The target is a bacterial toxin of the RelE/ParE family, the toxin half of a type II toxin-antitoxin pair. The binder, a nanobody, covers a strongly basic face of it. Arg53, Arg60 and Arg76 lie on strands and Arg81 on a helix, while Leu45, Lys46 and Gly47 form a loop at one edge. Leu45 and Ile62 offer greasy contact, and Glu51 and Glu82 are the acidic exceptions.

Target sequence: MAYAISYAASAATTLRKLGQRTARRLREAIGKLARAPRPPGFIQLKGGAGEMRIWVGDHRVIYEILDGEPVIMVPRIGHRREVYR

Starting nanobody: QVQLQESGGGLVQAGESLRLSCAASGGTSRLEEMGWFRQAPGKEREFVASIDVYTGKTYAMDFVKGRFTISRDNSKNTLYLQMNSLKPEDTAVYYCAALDIYGDYNKPTDMSYWGQGTQVTVSS

Modelled complex:
């Protein structure tokens, strides 16, 4: 089963602000969720609405799997803090 | 909701050690990351070290590498900072902090919850 991918406004804005190479890597990794929503390294976050987390390089991608739609909703994309080196 | 309580601060001589603890309580199931920050008088609060709650991976600033070790007891929701070879420039209020799964992740100070701080004073 293939899910449609949907971005919340804030996640879409984050992608538009990133450099072209970084945004392409993120879109490619997120696009793969459509056919494999639980890729290696995924984590289901506790205490919320069942959101998942993956890392793409230094970027944290938060998403939800909505099986009834079927849709992968991406509400947030964040960057690991640069000073953590 | 989430409450963070630091302990273990104090006055020590240069070269000595201290171990800081941070007990987390309340709705801790949503925590994604925990860490230590510090603020010296007249300076901005700065990141010291953090740990990913899910993977256990740690991150630390270069100025404390090899001297400070962060760790977490998952069963007790307690974060630790072992501080060895302390220097006078380590003198600061040390804050425990935690990131909620819905929190921002773009700036060092983007933590969702903060403790009240514990004073560490290192005399020469």
């Amino acid at each position: 089963m293939a899910y449609a991918i949907s971005y919340a406004a804030s996640a879409a804005t984050t992608l538009r602000k990133l450099g072209q190479r970084t945004a392409r890597r993120l879109r490619e990794a997120i696009g793969k969720l459509a056919r494999a929503p639980r890729p290696p390294g995924f984590i289901q976050l506790k205490g919320g609405a069942g959101e998942m987390r993956i890392w793409v390089g230094d970027h944290r991608v938060i998403y939800e799997i909505l099986d009834g739609e079927p849709v992968i909703m991406v509400p947030r994309i964040g960057h690991r803090r640069e000073v953590y080196r | 909701q989430v409450q963070l309580q630091e302990s273990g601060g104090g006055l020590v001589q240069a070269g000595e050690s201290l171990r800081l603890s941070c007990a987390a309580s309340g709705g801790t199931s949503r925590l994604e990351e925990m860490g230590w920050f510090r603020q010296a008088p007249g300076k901005e609060r700065e990141f010291v070290a953090s740990i990913d709650v899910y993977t256990g991976k740690t991150y630390a600033m270069d100025f404390v590498k090899g001297r400070f070790t962060i760790s977490r007891d998952n069963s007790k929701n307690t974060l630790y900072l072992q501080m060895n070879s302390l220097k006078p420039e380590d003198t600061a209020v040390y804050y425990c902090a935690a990131l909620d799964i819905y929190g921002d992740y773009n700036k060092p100070t983007d933590m969702s919850y903060w403790g009240q701080g514990t004073q560490v004073t290192v005399s020469s």

Residues are numbered sequentially along each chain. The structures are models, and every binding effect below is a prediction from scoring those modelled interfaces, not a measurement.

In the starting design, CDR1 and CDR2 supply acids (Glu32, Glu33, Asp52) facing target arginines, plus Tyr54 against the Leu45 loop. CDR3 lays Ile101, Tyr102 and Tyr105 across the middle.

## Design 1: positions 32, 59 and 99

The changes were glutamate 32 to glycine (CDR1), tyrosine 59 to isoleucine (CDR2) and leucine 99 to isoleucine (CDR3). Together they ranked far worse than the starting design, which was kept. Glu32 had formed salt bridges with target Arg53 and Arg60, and Tyr59 a hydrogen bond with Arg80; Leu99 made little contact. The model found no reliable placement for the variant. Glycine has no charge to offer the arginines, which probably hurt, though the three changes cannot be separated.

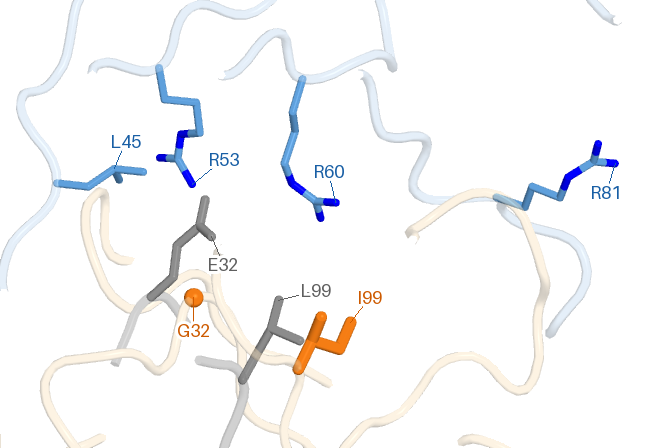
Glutamate 32 to glycine and leucine 99 to isoleucine, near target Leu45, Arg53, Arg60 and Arg81; old side chains are gray, new ones orange and target residues blue. Here and below, any dashes link polar atoms that lie close in one sampled model; only those that persist from model to model count as bonds in the text.

## Design 2: positions 101 and 102

In CDR3, isoleucine 101 became asparagine and tyrosine 102 became histidine. The calculation strongly disfavored the pair, and the starting design stayed. Ile101 had packed against target Leu45, while its backbone hydrogen-bonded to Arg60 and Arg76. Tyr102 had covered Gly48, Glu51 and Arg76 and hydrogen-bonded to Glu51 and the backbone of Ala49. No trustworthy new pose emerged. Polar asparagine is likely a poor partner for Leu45, but histidine's share is unknown.

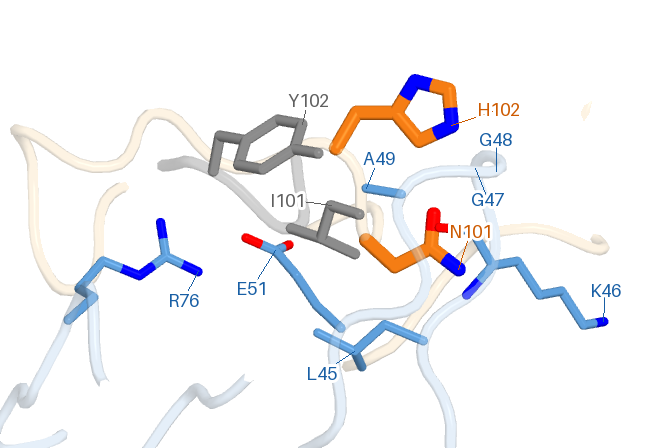
Isoleucine 101 to asparagine and tyrosine 102 to histidine, with target Leu45, Lys46, Gly47, Gly48, Ala49, Glu51 and Arg76.

## Design 3: positions 29, 54 and 100

This design changed serine 29 to alanine (CDR1), tyrosine 54 to arginine (CDR2) and aspartate 100 to glutamate (CDR3). By the model it was far less likely to bind, so it was not carried forward. Ser29 and Asp100 had contributed little. Tyr54 had packed on target Ile43 and Leu45, its side chain hydrogen-bonding to the backbone of Lys46. The variant's own contacts could not be modelled with confidence. Arginine probably brought unwelcome positive charge close to Lys46.

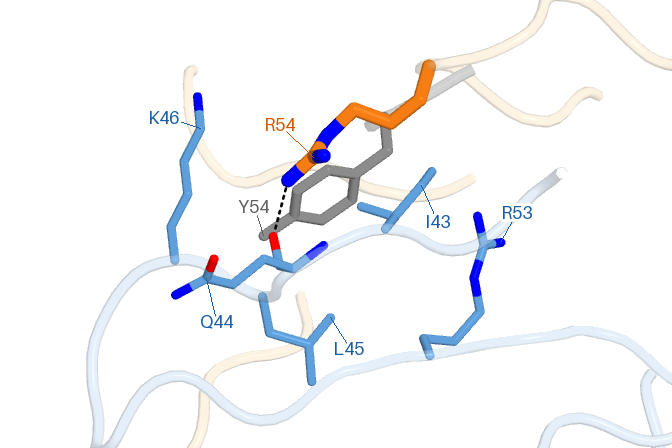
Tyrosine 54 to arginine, with target Ile43, Gln44, Leu45, Lys46 and Arg53.

## Design 4: position 104

A single change turned aspartate 104, in CDR3, into tyrosine. It ranked worse, and the starting design remained the reference. Asp104 had no steady contact with the target, and the new tyrosine could not be placed dependably. The contacts therefore do not explain the result.

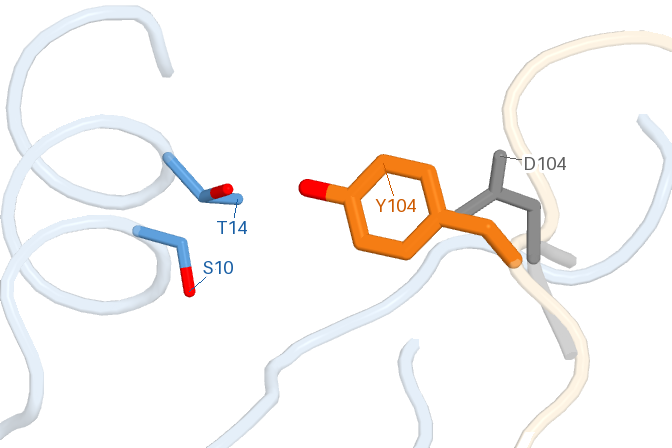
Aspartate 104 to tyrosine, with target Ser10 and Thr14.

## Design 5: positions 30, 103 and 107

Arginine 30 became threonine (CDR1), and in CDR3 glycine 103 became methionine and lysine 107 became glutamine. The combination was predicted to weaken binding and was dropped. The changed residues kept their contacts: position 30 on target Gly47, the backbone of 103 to Arg60, and 107 only grazing Arg81. Elsewhere, Glu32 lost its packing on Leu45 and Tyr102 its hydrogen bond to Glu51, while Asp104 gained contact with Arg76. Those losses may matter, but no single change can be blamed.

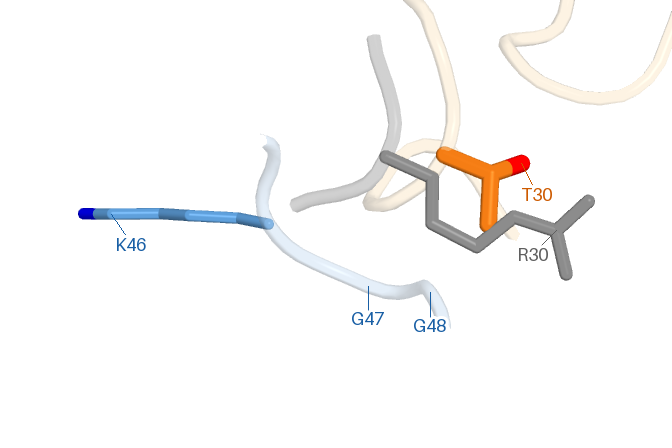
Arginine 30 to threonine, with target Lys46, Gly47 and Gly48.

## Design 6: position 32

Glutamate 32 to aspartate was tried alone in CDR1. The calculation disfavored it, leaving the starting design in place. Asp32 kept both salt bridges, to target Arg53 and Arg60, but no longer packed on Leu45, even though Tyr102 gained a backbone hydrogen bond to Arg76. The likely cost is aspartate's shorter side chain, which carries the same charge with less reach.

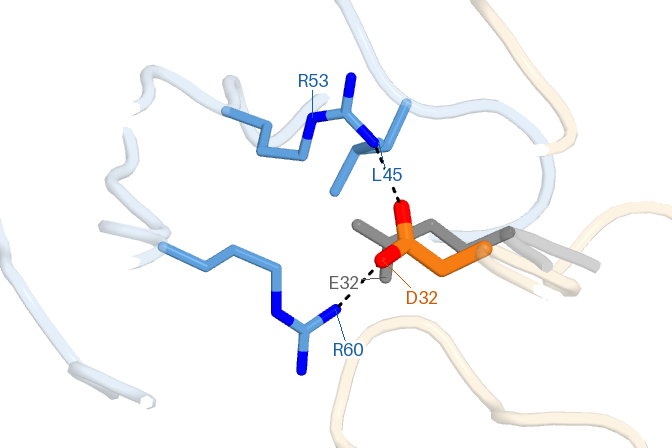
Glutamate 32 to aspartate, with target Leu45, Arg53 and Arg60.

## Design 7: positions 29 and 101

Serine 29 became asparagine (CDR1) and isoleucine 101 became tryptophan (CDR3). This pair ranked better and became the best design so far. Trp101 packed on target Leu45, Gly48, Glu51 and Ile62, and its side chain hydrogen-bonded to the backbone of Lys46. Tyr102 gave up contacts with Gly48 and Ala49 in exchange. A large aromatic ring probably suits this partly greasy patch better than isoleucine. Asn29 still made only fleeting contact, but its contribution was not isolated.

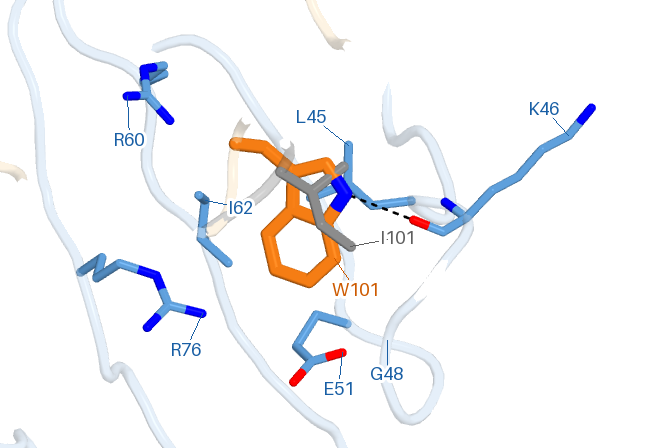
Isoleucine 101 to tryptophan, with target Leu45, Lys46, Gly48, Glu51, Arg60, Ile62 and Arg76.

## Design 8: position 101

Here the new tryptophan 101 was changed to aspartate, with nothing else altered. The design was predicted to bind far more weakly, so tryptophan stayed. The model lost any dependable pose, and with it the broad contact on target Leu45, Gly48, Glu51 and Ile62. A small, charged side chain cannot replace that aromatic surface, and its negative charge is likely unwelcome near Glu51.

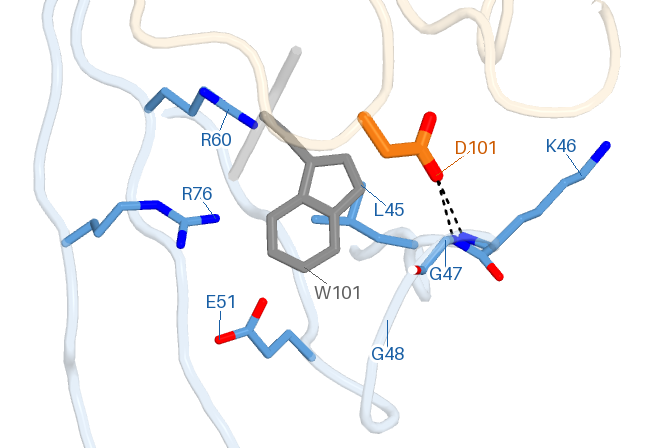
Tryptophan 101 to aspartate, with target Leu45, Lys46, Gly47, Gly48, Glu51, Arg60 and Arg76.

## Design 9: positions 32 and 59

Glutamate 32 to aspartate returned, now with tyrosine 59 to glutamine in CDR2. The model saw essentially no difference, and neither change was kept. Asp32 held its salt bridges to target Arg53 and Arg60. Gln59 lost the hydrogen bond to Arg80 but packed on Arg80 and Val83, while framework residues Phe37 and Met61 picked up contacts with Arg81 and Val83. Gains and losses may simply have cancelled.

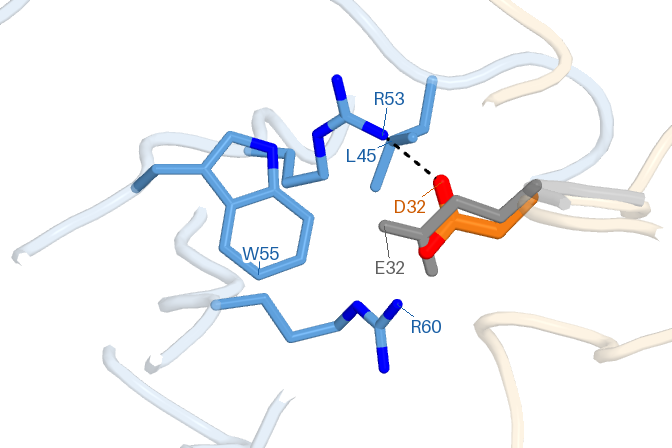
Glutamate 32 to aspartate, with target Leu45, Arg53, Trp55 and Arg60.

## Design 10: position 104

Aspartate 104 to tyrosine was tried again, this time beside Trp101. It ranked level with the best design so far, which was retained. The whole pose shifted: Tyr104 packed on target Arg60 and Arg76, Ser50 reached Tyr84, and Leu99 met Val83. These extra contacts brought no predicted benefit, and the contact list does not show why.

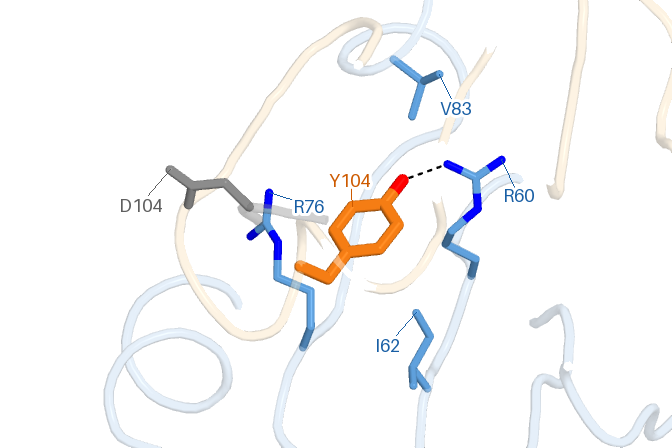
Aspartate 104 to tyrosine, the old binder laid onto the new pose, with target Arg60, Ile62, Arg76 and Val83.

## Design 11: position 50

Serine 50, in CDR2, was changed to threonine. The prediction was unchanged, and serine was kept. Neither residue made steady contact with the target, which fits a small effect. Tyr59 did lose its contacts with Arg80, apparently at little cost.

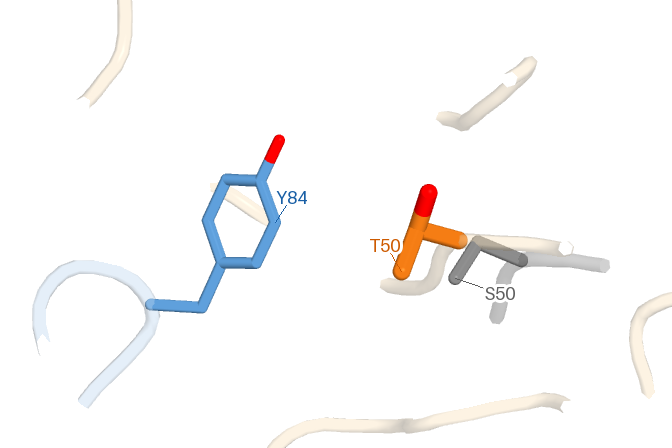
Serine 50 to threonine, with target Tyr84.

## Design 12: positions 32, 102 and 105

Three changes came together: glutamate 32 to aspartate in CDR1, and tyrosine 102 to asparagine and tyrosine 105 to threonine in CDR3. The model judged this design more likely to bind, and it became the new best. The pose shifted. Asp32 kept its salt bridge to target Arg53, the backbone of Asn102 hydrogen-bonded to Arg76, and the side chain of Thr105 to the backbone of His79. Arg30 and Pro108 also gained hydrogen bonds, to Gly47 and Arg81. Swapping two bulky tyrosines for smaller residues may have let CDR3 settle closer, but the credit belongs to the set.

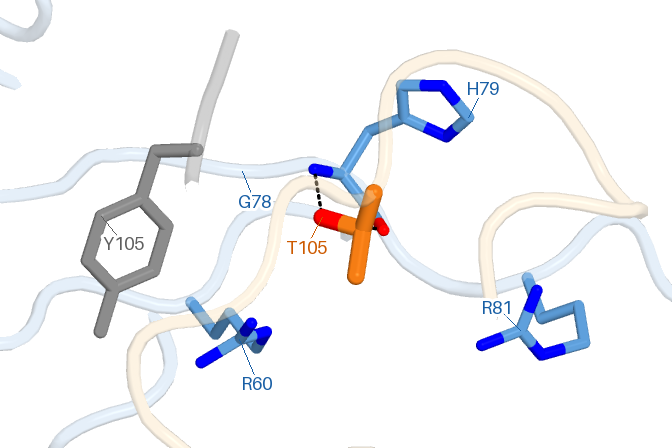
Tyrosine 105 to threonine, the old binder laid onto the new pose, with target Arg60, Gly78, His79 and Arg81.

## Design 13: positions 30 and 59

Arginine 30 became histidine (CDR1) and tyrosine 59 became isoleucine (CDR2). The pair ranked worse and was set aside. His30 kept both the packing on target Gly47 and the hydrogen bond to its backbone. Ile59 gave up Arg80 and Val83 and packed on Glu82 instead. The contacts do not settle which change was responsible.

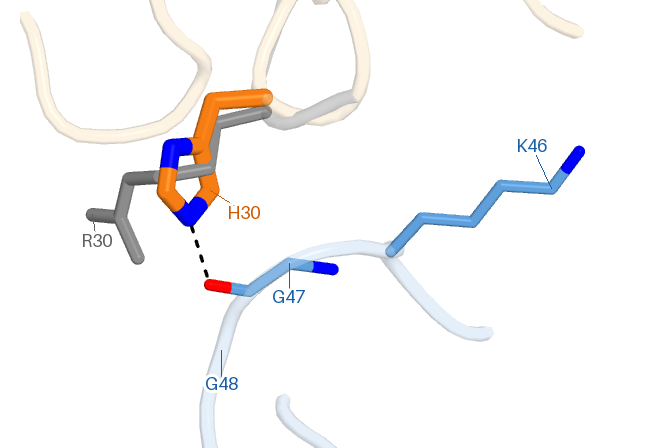
Arginine 30 to histidine, with target Lys46, Gly47 and Gly48.

## Design 14: positions 99, 101 and 103

All three changes were in CDR3: leucine 99 to tryptophan, tryptophan 101 to tyrosine and glycine 103 to tyrosine. The calculation disfavored them by a wide margin, and the best design so far stood. Tyr101 kept most of tryptophan's contacts, and Trp99 packed on target Arg60 and Val83. Yet the pose shifted, Glu33 traded its salt bridge with Arg81 for one with Arg60, and Thr105 lost His79. The added bulk at 99 and 103 may have pushed the loop out of place.

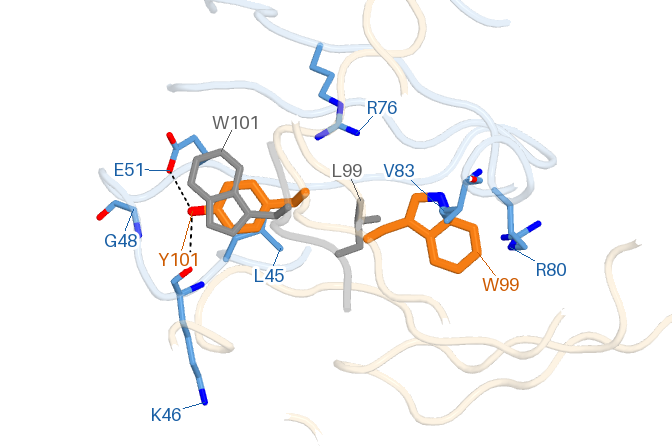
Tryptophan 101 to tyrosine and leucine 99 to tryptophan, with target Leu45, Lys46, Gly48, Glu51, Arg76, Arg80 and Val83.

## Design 15: position 104

Aspartate 104 to tyrosine was tested once more, on the rearranged CDR3. It was predicted to weaken binding, so aspartate remained. In this pose Asp104 formed a salt bridge with target Arg76; Tyr104 only packed against that arginine. Losing the opposite charge is the likely reason.

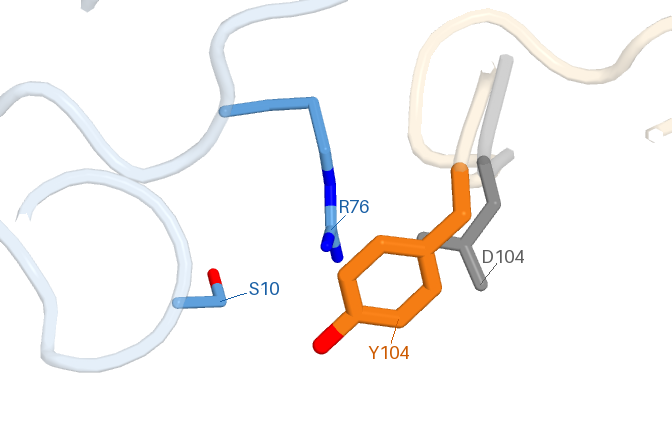
Aspartate 104 to tyrosine, with target Ser10 and Arg76.

## Design 16: positions 33, 54 and 106

The changes were glutamate 33 to aspartate (CDR1), tyrosine 54 to arginine (CDR2) and asparagine 106 to aspartate (CDR3). The design ranked far worse and went no further. Glu33 had packed on target Arg81 and formed a salt bridge with it, Tyr54 had held the Leu45 loop, and Asn106 had no steady contact. No reliable pose replaced these. As before, arginine at 54 probably sits badly beside Lys46, though the changes were not separated.

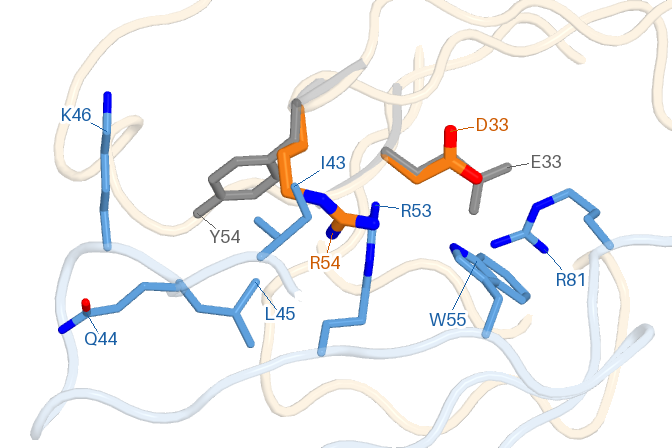
Tyrosine 54 to arginine and glutamate 33 to aspartate, the variant laid onto the earlier design's pose, with target Ile43, Gln44, Leu45, Lys46, Arg53, Trp55 and Arg81.

## Design 17: positions 30, 52 and 54

Arginine 30 became lysine (CDR1), and in CDR2 aspartate 52 and tyrosine 54 both became leucine. By the model this design was much less likely to bind, and it was discarded. Asp52 had formed a salt bridge with target Arg53, and Tyr54 had hydrogen-bonded to the backbone of Lys46. The new interface could not be modelled confidently. Leucine can make neither of those polar contacts, a probable cause of at least part of the loss.

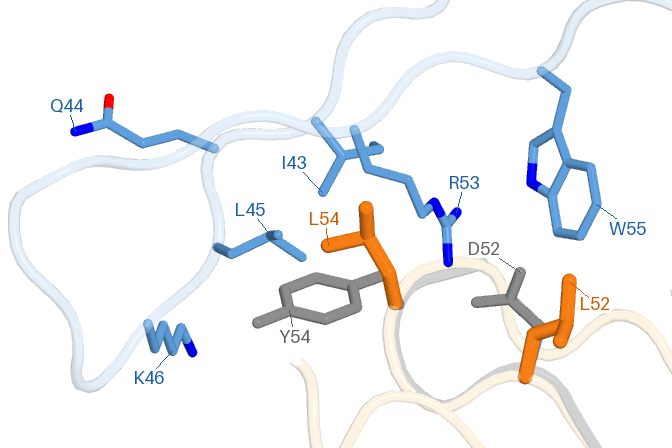
Tyrosine 54 to leucine and aspartate 52 to leucine, the variant laid onto the earlier design's pose, with target Ile43, Gln44, Leu45, Lys46, Arg53 and Trp55.

## Design 18: position 59

Tyrosine 59, in CDR2, was changed to valine on its own. The calculation favored it, and valine was carried forward. Val59 left target Arg80 and Val83 and packed on Glu82 and Arg85. Around it, Lys57 formed a salt bridge with Glu82, Met61 packed on Arg85, and the backbone of Asn106 hydrogen-bonded to Tyr84. The smaller side chain may have made room for Lys57 to pair with Glu82.

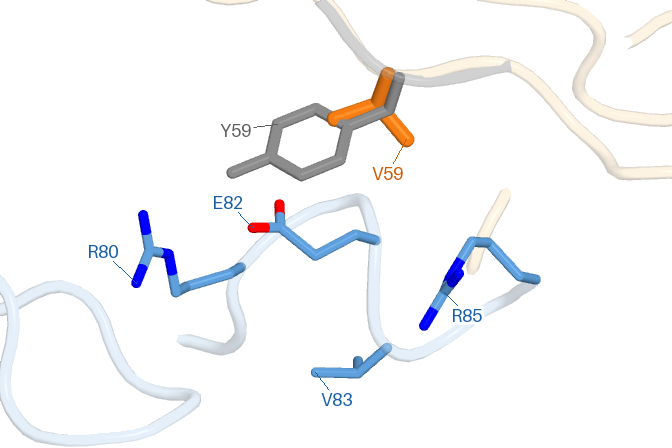
Tyrosine 59 to valine, with target Arg80, Glu82, Val83 and Arg85.

## Design 19: positions 29 and 50

Asparagine 29 went back to serine (CDR1), and serine 50 became threonine (CDR2). Together they ranked worse, so both original residues stayed. Position 29 only skimmed target Lys46 and Gly47, and position 50 only Arg81, before and after alike. The contacts leave this result unexplained.

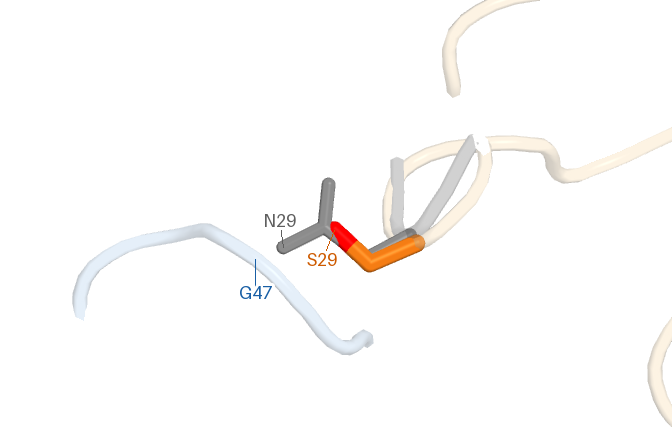
Asparagine 29 to serine, with target Gly47.

## The final design

The best design overall was the one that gained valine 59. It carries six changes from the start: asparagine 29, aspartate 32, valine 59, tryptophan 101, asparagine 102 and threonine 105. It ranked far better than the starting design, with a confidently modelled interface.

Final nanobody: QVQLQESGGGLVQAGESLRLSCAASGGTNRLDEMGWFRQAPGKEREFVASIDVYTGKTVAMDFVKGRFTISRDNSKNTLYLQMNSLKPEDTAVYYCAALDWNGDTNKPTDMSYWGQGTQVTVSS

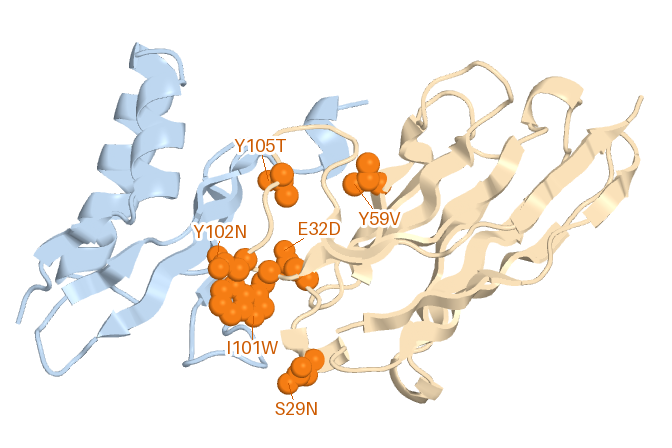
The whole final complex, target pale blue and binder pale orange, with the side chains that differ from the start shown as orange spheres.

## What this target wants from a binder

The predictions favor acids facing the target's arginines: Asp52 and Asp32 toward Arg53, Glu33 toward Arg81, and Asp104 toward Arg76. At 32, the better acid depended on context: aspartate lost to glutamate alone in the starting design, but belonged to a later winning set. At 104, tyrosine never helped.

Position 101 wants a large aromatic side chain over Leu45 and Ile62. Tryptophan did best, and aspartate alone was strongly disfavored. Position 54 appears to want tyrosine; arginine and leucine both appeared only in designs that fared far worse, always alongside other changes.

At 59, valine was favored on its own, while isoleucine appeared only in losing combinations. Asparagine 102 and threonine 105 worked as part of a set, so their separate value is unknown. Arg30 is worth keeping, though its replacements were never tested alone.

What to avoid is added positive charge near Lys46, loss of the acids that face arginines, and small or charged residues at 101. Extra bulk at 99 and 103 also looks risky, with the doubt that it was tested only in combination.